# Sequence edits in a minibinder against *Treponema* biotin--[acetyl-CoA-carboxylase] ligase

Target: MTGDNFTEESFLAELKKIASQKEYDCFHQKMYTLLQKTDSTNSELLRKISTSTSLLNSDGTRTCEGEKLHLSLVAAAQQSAGRGRVGRSYYSPPESGIYFSICYVPRAGVTDASVYTVAAAVGVCRAIDALCKTECRIKWVNDIYLNEKKVCGILTEGTLNPVSQKVEAAVIGIGINIVADAAMPRELLSKAGGICSAEGDGKLPLRTALLARVYLETVRILESSENIIGEYRARSFLSGKTVTVTPLAGTDSGSYSAEVLDITDDAGLLVQLKDKSTRTLHSGEVTLKCS

Starting binder: MEKKMAKIRGFVSSVDDDDVEIVRKTEKDEDGTLHIRNVAVDKDGNETDLNYVEVPLDGMTEEEKKAIIEYAKKQRNSVFKPLIEILEKL

Co-folded model of the target and the binder:
Amino acid sequence: MTGDNFTEESFLAELKKIASQKEYDCFHQKMYTLLQKTDSTNSELLRKISTSTSLLNSDGTRTCEGEKLHLSLVAAAQQSAGRGRVGRSYYSPPESGIYFSICYVPRAGVTDASVYTVAAAVGVCRAIDALCKTECRIKWVNDIYLNEKKVCGILTEGTLNPVSQKVEAAVIGIGINIVADAAMPRELLSKAGGICSAEGDGKLPLRTALLARVYLETVRILESSENIIGEYRARSFLSGKTVTVTPLAGTDSGSYSAEVLDITDDAGLLVQLKDKSTRTLHSGEVTLKCS
Amino acid sequence: MEKKMAKIRGFVSSVDDDDVEIVRKTEKDEDGTLHIRNVAVDKDGNETDLNYVEVPLDGMTEEEKKAIIEYAKKQRNSVFKPLIEILEKL
Repeated sequence: MTGDNFTEESFLAELKKIASQKEYDCFHQKMYTLLQKTDSTNSELLRKISTSTSLLNSDGTRTCEGEKLHLSLVAAAQQSAGRGRVGRSYYSPPESGIYFSICYVPRAGVTDASVYTVAAAVGVCRAIDALCKTECRIKWVNDIYLNEKKVCGILTEGTLNPVSQKVEAAVIGIGINIVADAAMPRELLSKAGGICSAEGDGKLPLRTALLARVYLETVRILESSENIIGEYRARSFLSGKTVTVTPLAGTDSGSYSAEVLDITDDAGLLVQLKDKSTRTLHSGEVTLKCS
Repeated sequence: MEKKMAKIRGFVSSVDDDDVEIVRKTEKDEDGTLHIRNVAVDKDGNETDLNYVEVPLDGMTEEEKKAIIEYAKKQRNSVFKPLIEILEKL
């Protein structure tokens, strides 16, 4: 809690405990920036990217700047301008959660952003489950649920570099609630939770231990040839549920009811309508309300 | 450097279970940056960006315009269709 040493040194110490020696030899030379607060950890990394000329060579390998940014991390105890939610950034009190972003510079650049979002979702679930002995579920697209409450959100961003003509990096933003804070606005208390109970339990994970585990699990997924869409699917919060789908306004259809059948290989949501027809939904174009 | 880069911020999570509408907003800001956003708006008027692109239009070269259009044509998300239409008219 307040005795938590939210520093690069603590993060590296925790990472050393869980990484193989070969992995740690790679990681301890990467850039890790831990802040008490910032506007947004994604914005911090995007600013670093914007001052670089190119992260990739023409053959798709990383430049010197690309190697410096690849696998770098910015973490914060508080964000004043959290991405994805306008007007709510003040709800990031210190000590109740962590916010961080990982810069991933894939060879040949970013082509399918869903890969990074899926990897982060599974990585977060694995990390929380390992530390807290839990069974995290994924609410399509990027929300992690525990005990029917959201404990984590994920936001992946990137920029097009006009020189390389590529989106050279994925900036993978992750926010995790460690405990539900009593100062949280009442309308959020019914929907958001923490990964650990503060009541009667004096053992909270160190923020740097959680950070290190999420980082390691996510990087392992991204660096491996493992097809993790199966685990993403198996962790689905929505499987078998009936949802109300609200599509983009201005279409001919309004909201409609559908049964969630599956997660597709490209991370879409397969649903079945009342007339038994099927439809694949894609991120950023619908919202869902569980019945 | 003062060179502005096009930002592609479209890899976004779902919103809460509250009743929301999703609207697309297309705006050009004071700096000449085009913003195209799919936005969830709740009953209180709070906005959450679901998917978006930001493209600085001022000073954009023909090569940059072509690169953005080629990238956008490969993308599935609906924010890229109006982007292509706008850029092809420039």

All structures and effects of edits were computational predictions, not measurements.

## The first strand and the flanking loops

Step 1 made the binder edit I8R in the first strand, where isoleucine paired through its backbone with target G158. Computed binding fell sharply. The binder shifted, and arginine only grazed target E157 and G158. A long, charged side chain probably supported strand pairing less well than a branched, hydrophobic one.

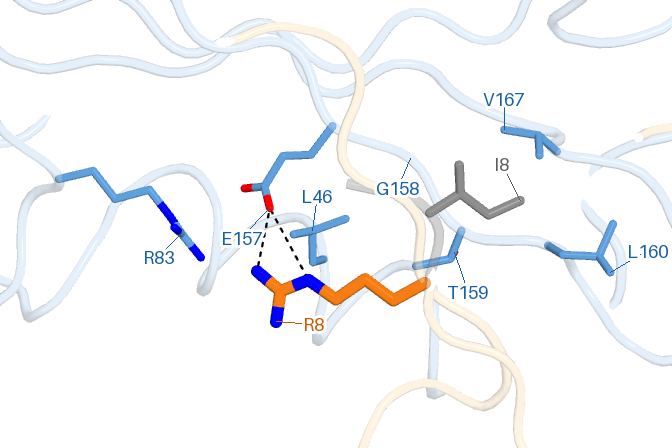
I8R near target E157, G158 and L160, with the old side chain gray, the new one orange and target residues blue. Only one of the repeated predictions is pictured each time, with dashes for its possible hydrogen bonds; the discussion ignores those that don't recur across predictions.

Step 2 combined the loop edits D17E and R76H. D17 had formed a salt bridge with target K139, while R76 bridged to target D266 and lay against H282. Predicted binding was essentially unchanged, and neither edit was kept. E17 paired with target K191 instead, and H76 retained only the H282 contact. The two effects may have been small or may have cancelled.

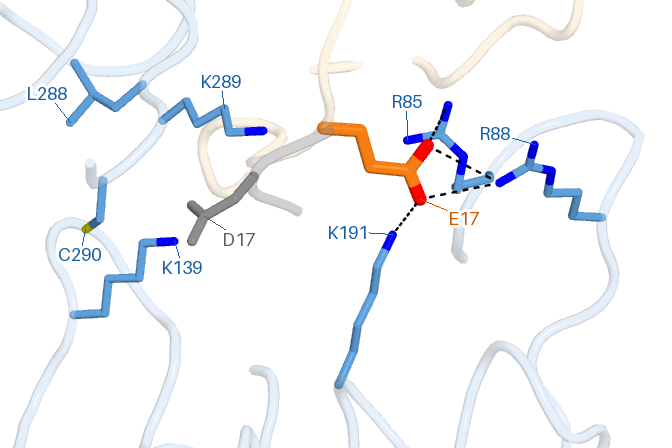
D17E near target K139, K191 and K289.

## Contacts around target H282–E285 and E157–V167

Step 3 introduced N38D in the third strand, where asparagine hydrogen-bonded to the backbone of target G284. The predicted effect was positive, and this became the working design. D38 only brushed target L248, but binder V15 gained a backbone hydrogen bond with target L288 as binder I22 lost one with target A249. The benefit probably arose from this wider rearrangement.

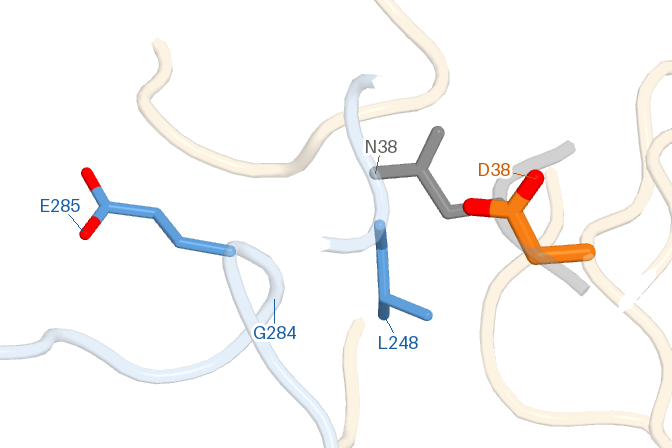
N38D near target L248, G284 and E285.

Step 4 paired Y71D, in the first helix, with R76H. Y71 had rested on target L160 and V167, and R76 on target H282 and E285. The variant was predicted to bind far worse. The binder shifted and D71 scarcely reached the hydrophobic pair, although H76 hydrogen-bonded to target E285. Placing a charge at a nonpolar patch was a plausible cost, but Y71D was not tested alone.

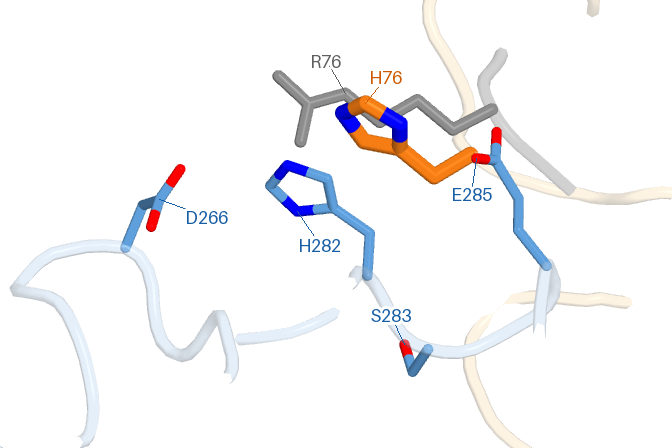
R76H near target D266, H282 and E285.

Step 5 made Y52F in the fourth strand and E64D in the first helix. Y52 had hydrogen-bonded to target E157, and E64 had touched target P162. Computed binding went up, and both edits joined N38D in the working design. F52 lay against target R83 and E157, D64 largely withdrew from P162, and binder E54 gained a salt bridge with R83. Losing the hydroxyl may have let the ring settle against these side chains, though either edit could have been responsible.

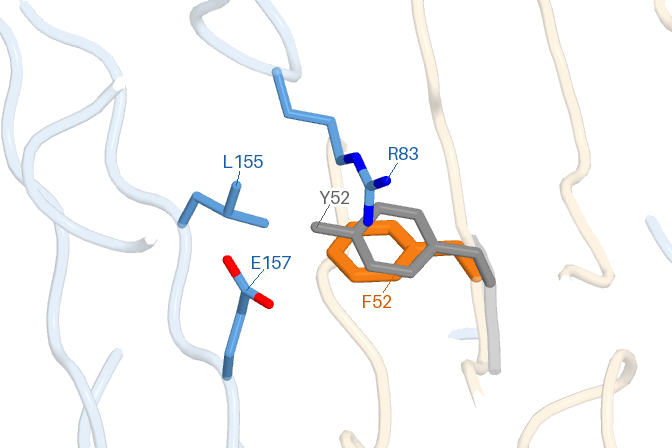
Y52F near target R83, L155 and E157.

Step 6 tested R76H alone, replacing an arginine that leaned on target H282 and E285. The predicted effect was negative. Histidine kept both contacts and added a hydrogen bond to E285, so local contacts did not explain the decline. Losses elsewhere, including binder I8 against target L160, may have mattered.

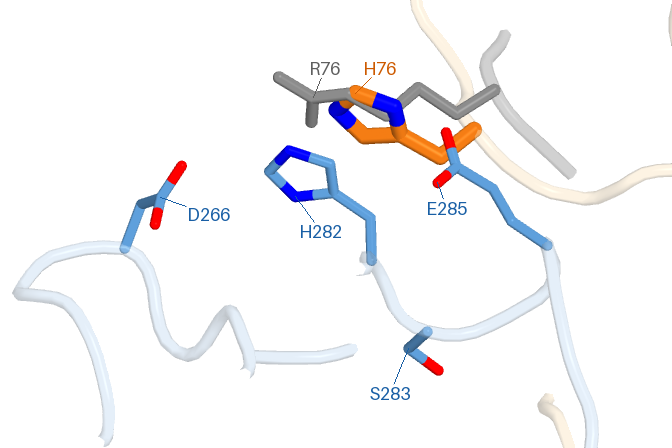
R76H beside target H282, S283 and E285.

## The target's R83–R88 loop

Step 7 made E47D in the fourth strand, where glutamate had only marginal contact with target R88. Computed binding held steady, and the edit was not retained. D47 had no stable partner, suggesting that this peripheral position contributed little.

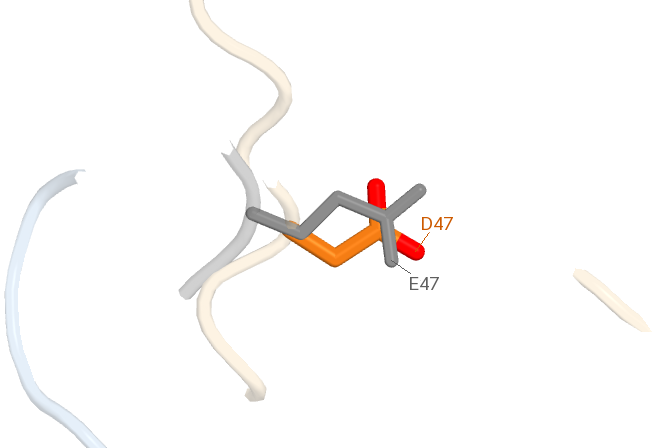
E47D, with no target residue close enough to be drawn.

Step 8 combined D17R with the fourth-strand edit N46S. By then D17 only skimmed target K191, while N46 rested against target R88. Computed binding dropped steeply. R17 lay loosely near target V86, K191 and K289, and S46 lost most of the R88 contact. Repulsion from the lysines and serine's shorter reach could each have contributed.

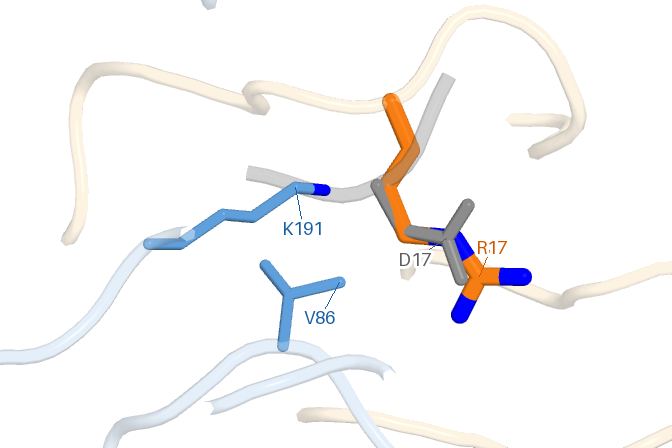
D17R near target V86 and K191.

## The binder's N-terminal loops and second helix

Step 9 made M5Y and the reversion F52Y. The loop residue M5 had lain along target T159, L160 and N161, and F52 against target R83 and E157. This variant was predicted to bind worse. Y5 moved to target P162, while Y52 kept its contacts and regained the E157 hydrogen bond. Displacement of residue 5 from the target strand may have outweighed that bond, although the edits were not separated.

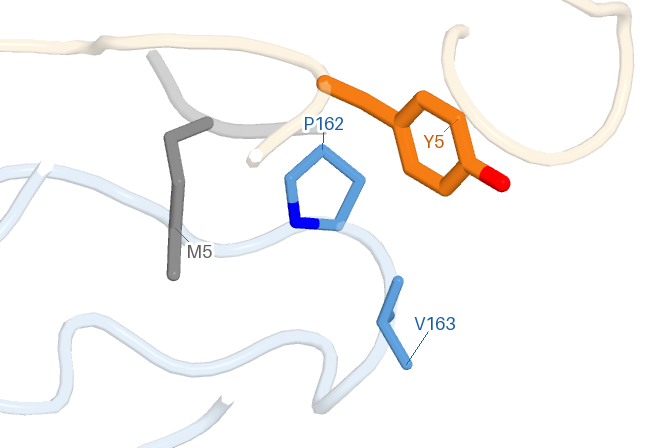
M5Y near target P162 and V163, with the old binder laid onto the new pose.

Step 10 introduced S13N at a loop serine that hydrogen-bonded to target W140, V141, N142 and L288. The predicted effect was neutral, and serine was retained. Asparagine bonded to target N142 and, through its backbone, to T287. The contacts did not explain why this sparser network served about as well.

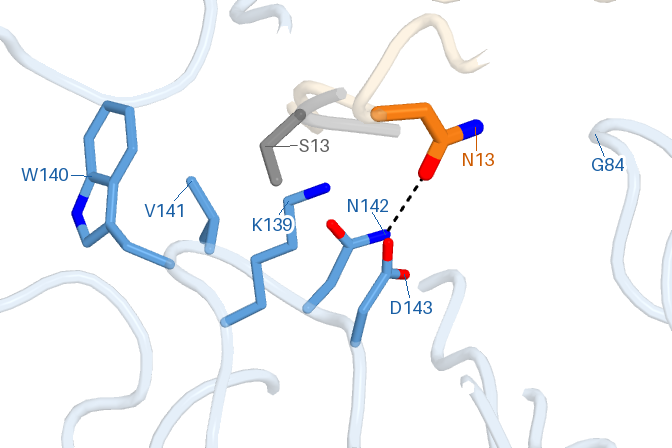
S13N near target W140, V141 and N142.

Step 11 made S78L in the second helix, where serine touched target L248 and A249 and bonded to G284 through both backbone and side chain. Computed binding went down. Leucine kept the backbone bond but lay against target E285 instead of L248 and A249. The site probably suited a small residue with a hydroxyl.

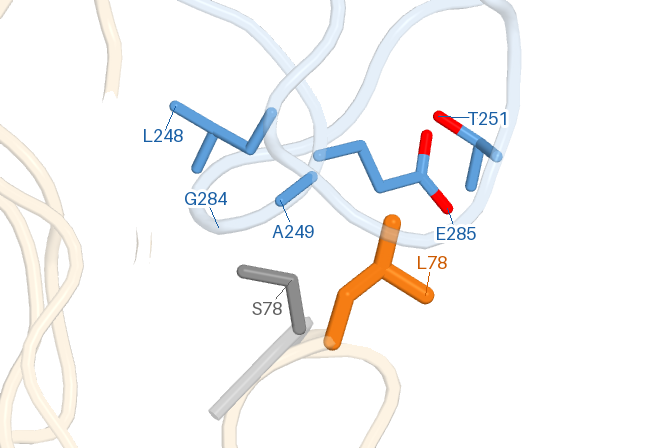
S78L near target L248, A249, G284 and E285.

Step 12 combined M5Y and R76H, altering the residues that met target T159–N161 and target H282 and E285, respectively. The predicted effect was strongly negative. Y5 contacted target S50 and T159, H76 again bonded to E285, and binder I8 and F52 lost contact with target L160 and E157. Because R76H alone had cost less, tyrosine probably added to the penalty.

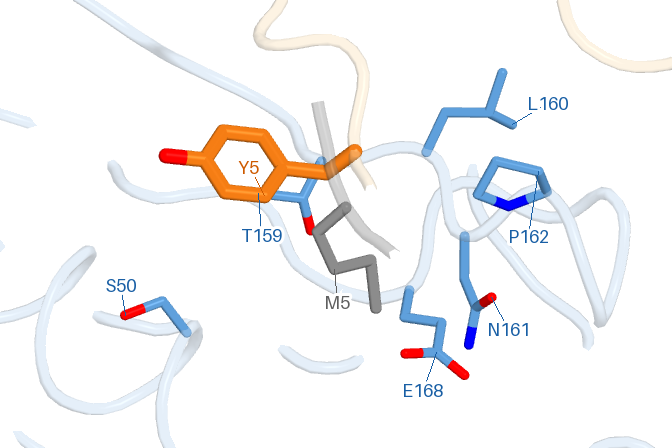
M5Y near target S50, T159, L160 and N161.

Step 13 tried M5F, replacing the same methionine along target T159–N161. Computed binding hardly moved, and methionine stayed. Phenylalanine touched target S50 and T159, as tyrosine had in step 12. An aromatic ring thus seemed tolerable, and any penalty from tyrosine may have involved its hydroxyl.

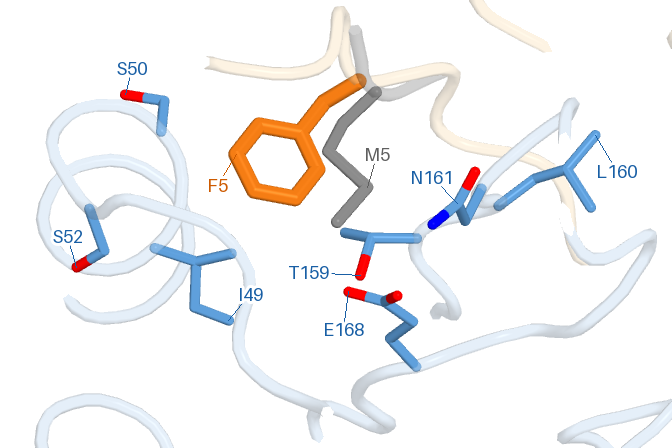
M5F near target S50, T159 and N161.

## The binder's S14–V15 loop, first helix and fourth strand

Step 14 paired S14A with Y71F. S14 had hydrogen-bonded to target D143 and touched L288, while Y71 bonded to the backbone of target T111 and lay against L160 and Q165. The variant was predicted to bind much worse. A14 made only glancing contacts, and F71 moved to target V167. Each edit removed a hydroxyl that had a partner, so either loss could have been costly.

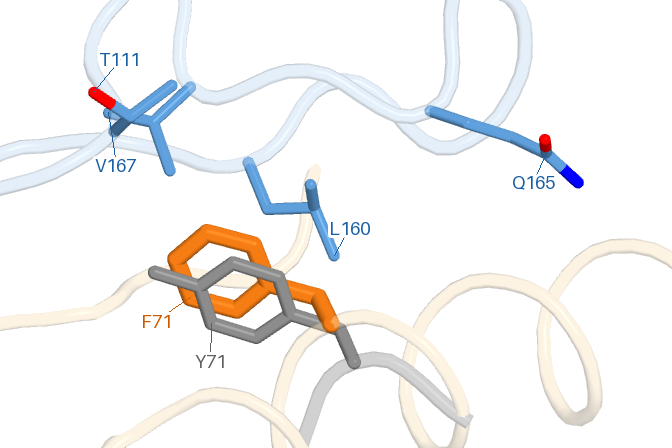
Y71F near target T111, L160, Q165 and V167.

Step 15 made E54D in the fourth strand and Q75L in a loop. E54 had formed a salt bridge with target R83, whereas Q75 had just reached target T111. A large fall in computed binding followed. Neither new residue held a stable contact. Aspartate was probably too short to reach R83, although a cost from leucine could not be excluded.

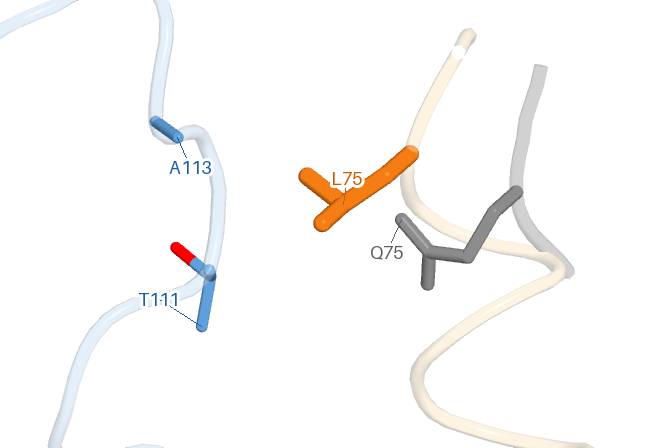
Q75L near target T111 and A113.

Step 16 introduced V15H, where valine sat against target T287 and paired with the backbone of L288. The predicted effect was negative. Histidine lost that bond and only skirted target T287–K289, and binder Y71 lost its hydrogen bonds as well. Compact, branched valine probably held the loop against the target strand more effectively.

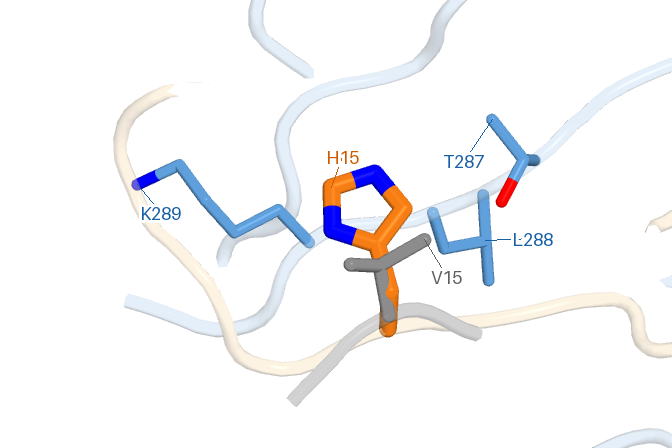
V15H near target T287, L288 and K289.

## The interface as a whole

The design with the best predicted binding came from step 5 and carried N38D, Y52F and E64D.

Final binder: MEKKMAKIRGFVSSVDDDDVEIVRKTEKDEDGTLHIRDVAVDKDGNETDLNFVEVPLDGMTEEDKKAIIEYAKKQRNSVFKPLIEILEKL

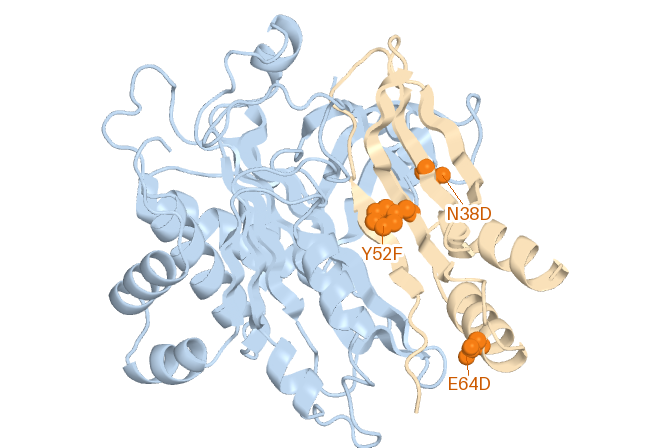
The final complex, with the target pale blue, the binder pale orange and side chains that differ from the start as orange spheres.

The predictions favored a binder that paired its backbone with two target strands, around G158–L160 and L288, supported by branched hydrophobic residues at binder positions 8 and 15. Around these, they favored methionine or phenylalanine at position 5, arginine at 76 and a small hydroxyl side chain at 78. Aspartate at 38 helped, apparently indirectly. Paired edits gave less certain support for F52 with D64, for the hydroxyls of S14 and Y71, and for a glutamate at 54 long enough to reach target R83. Binder positions 13 and 47 tolerated the modest changes tried.

The predictions disfavored arginine at binder position 8, histidine at 15 or 76 and leucine at 78. They also disfavored combinations containing tyrosine at 5, a positive charge at 17 near the target's lysines, or an acid at 71 beside its hydrophobic patch. An extra local hydrogen bond did not ensure better computed binding when contacts elsewhere were disturbed.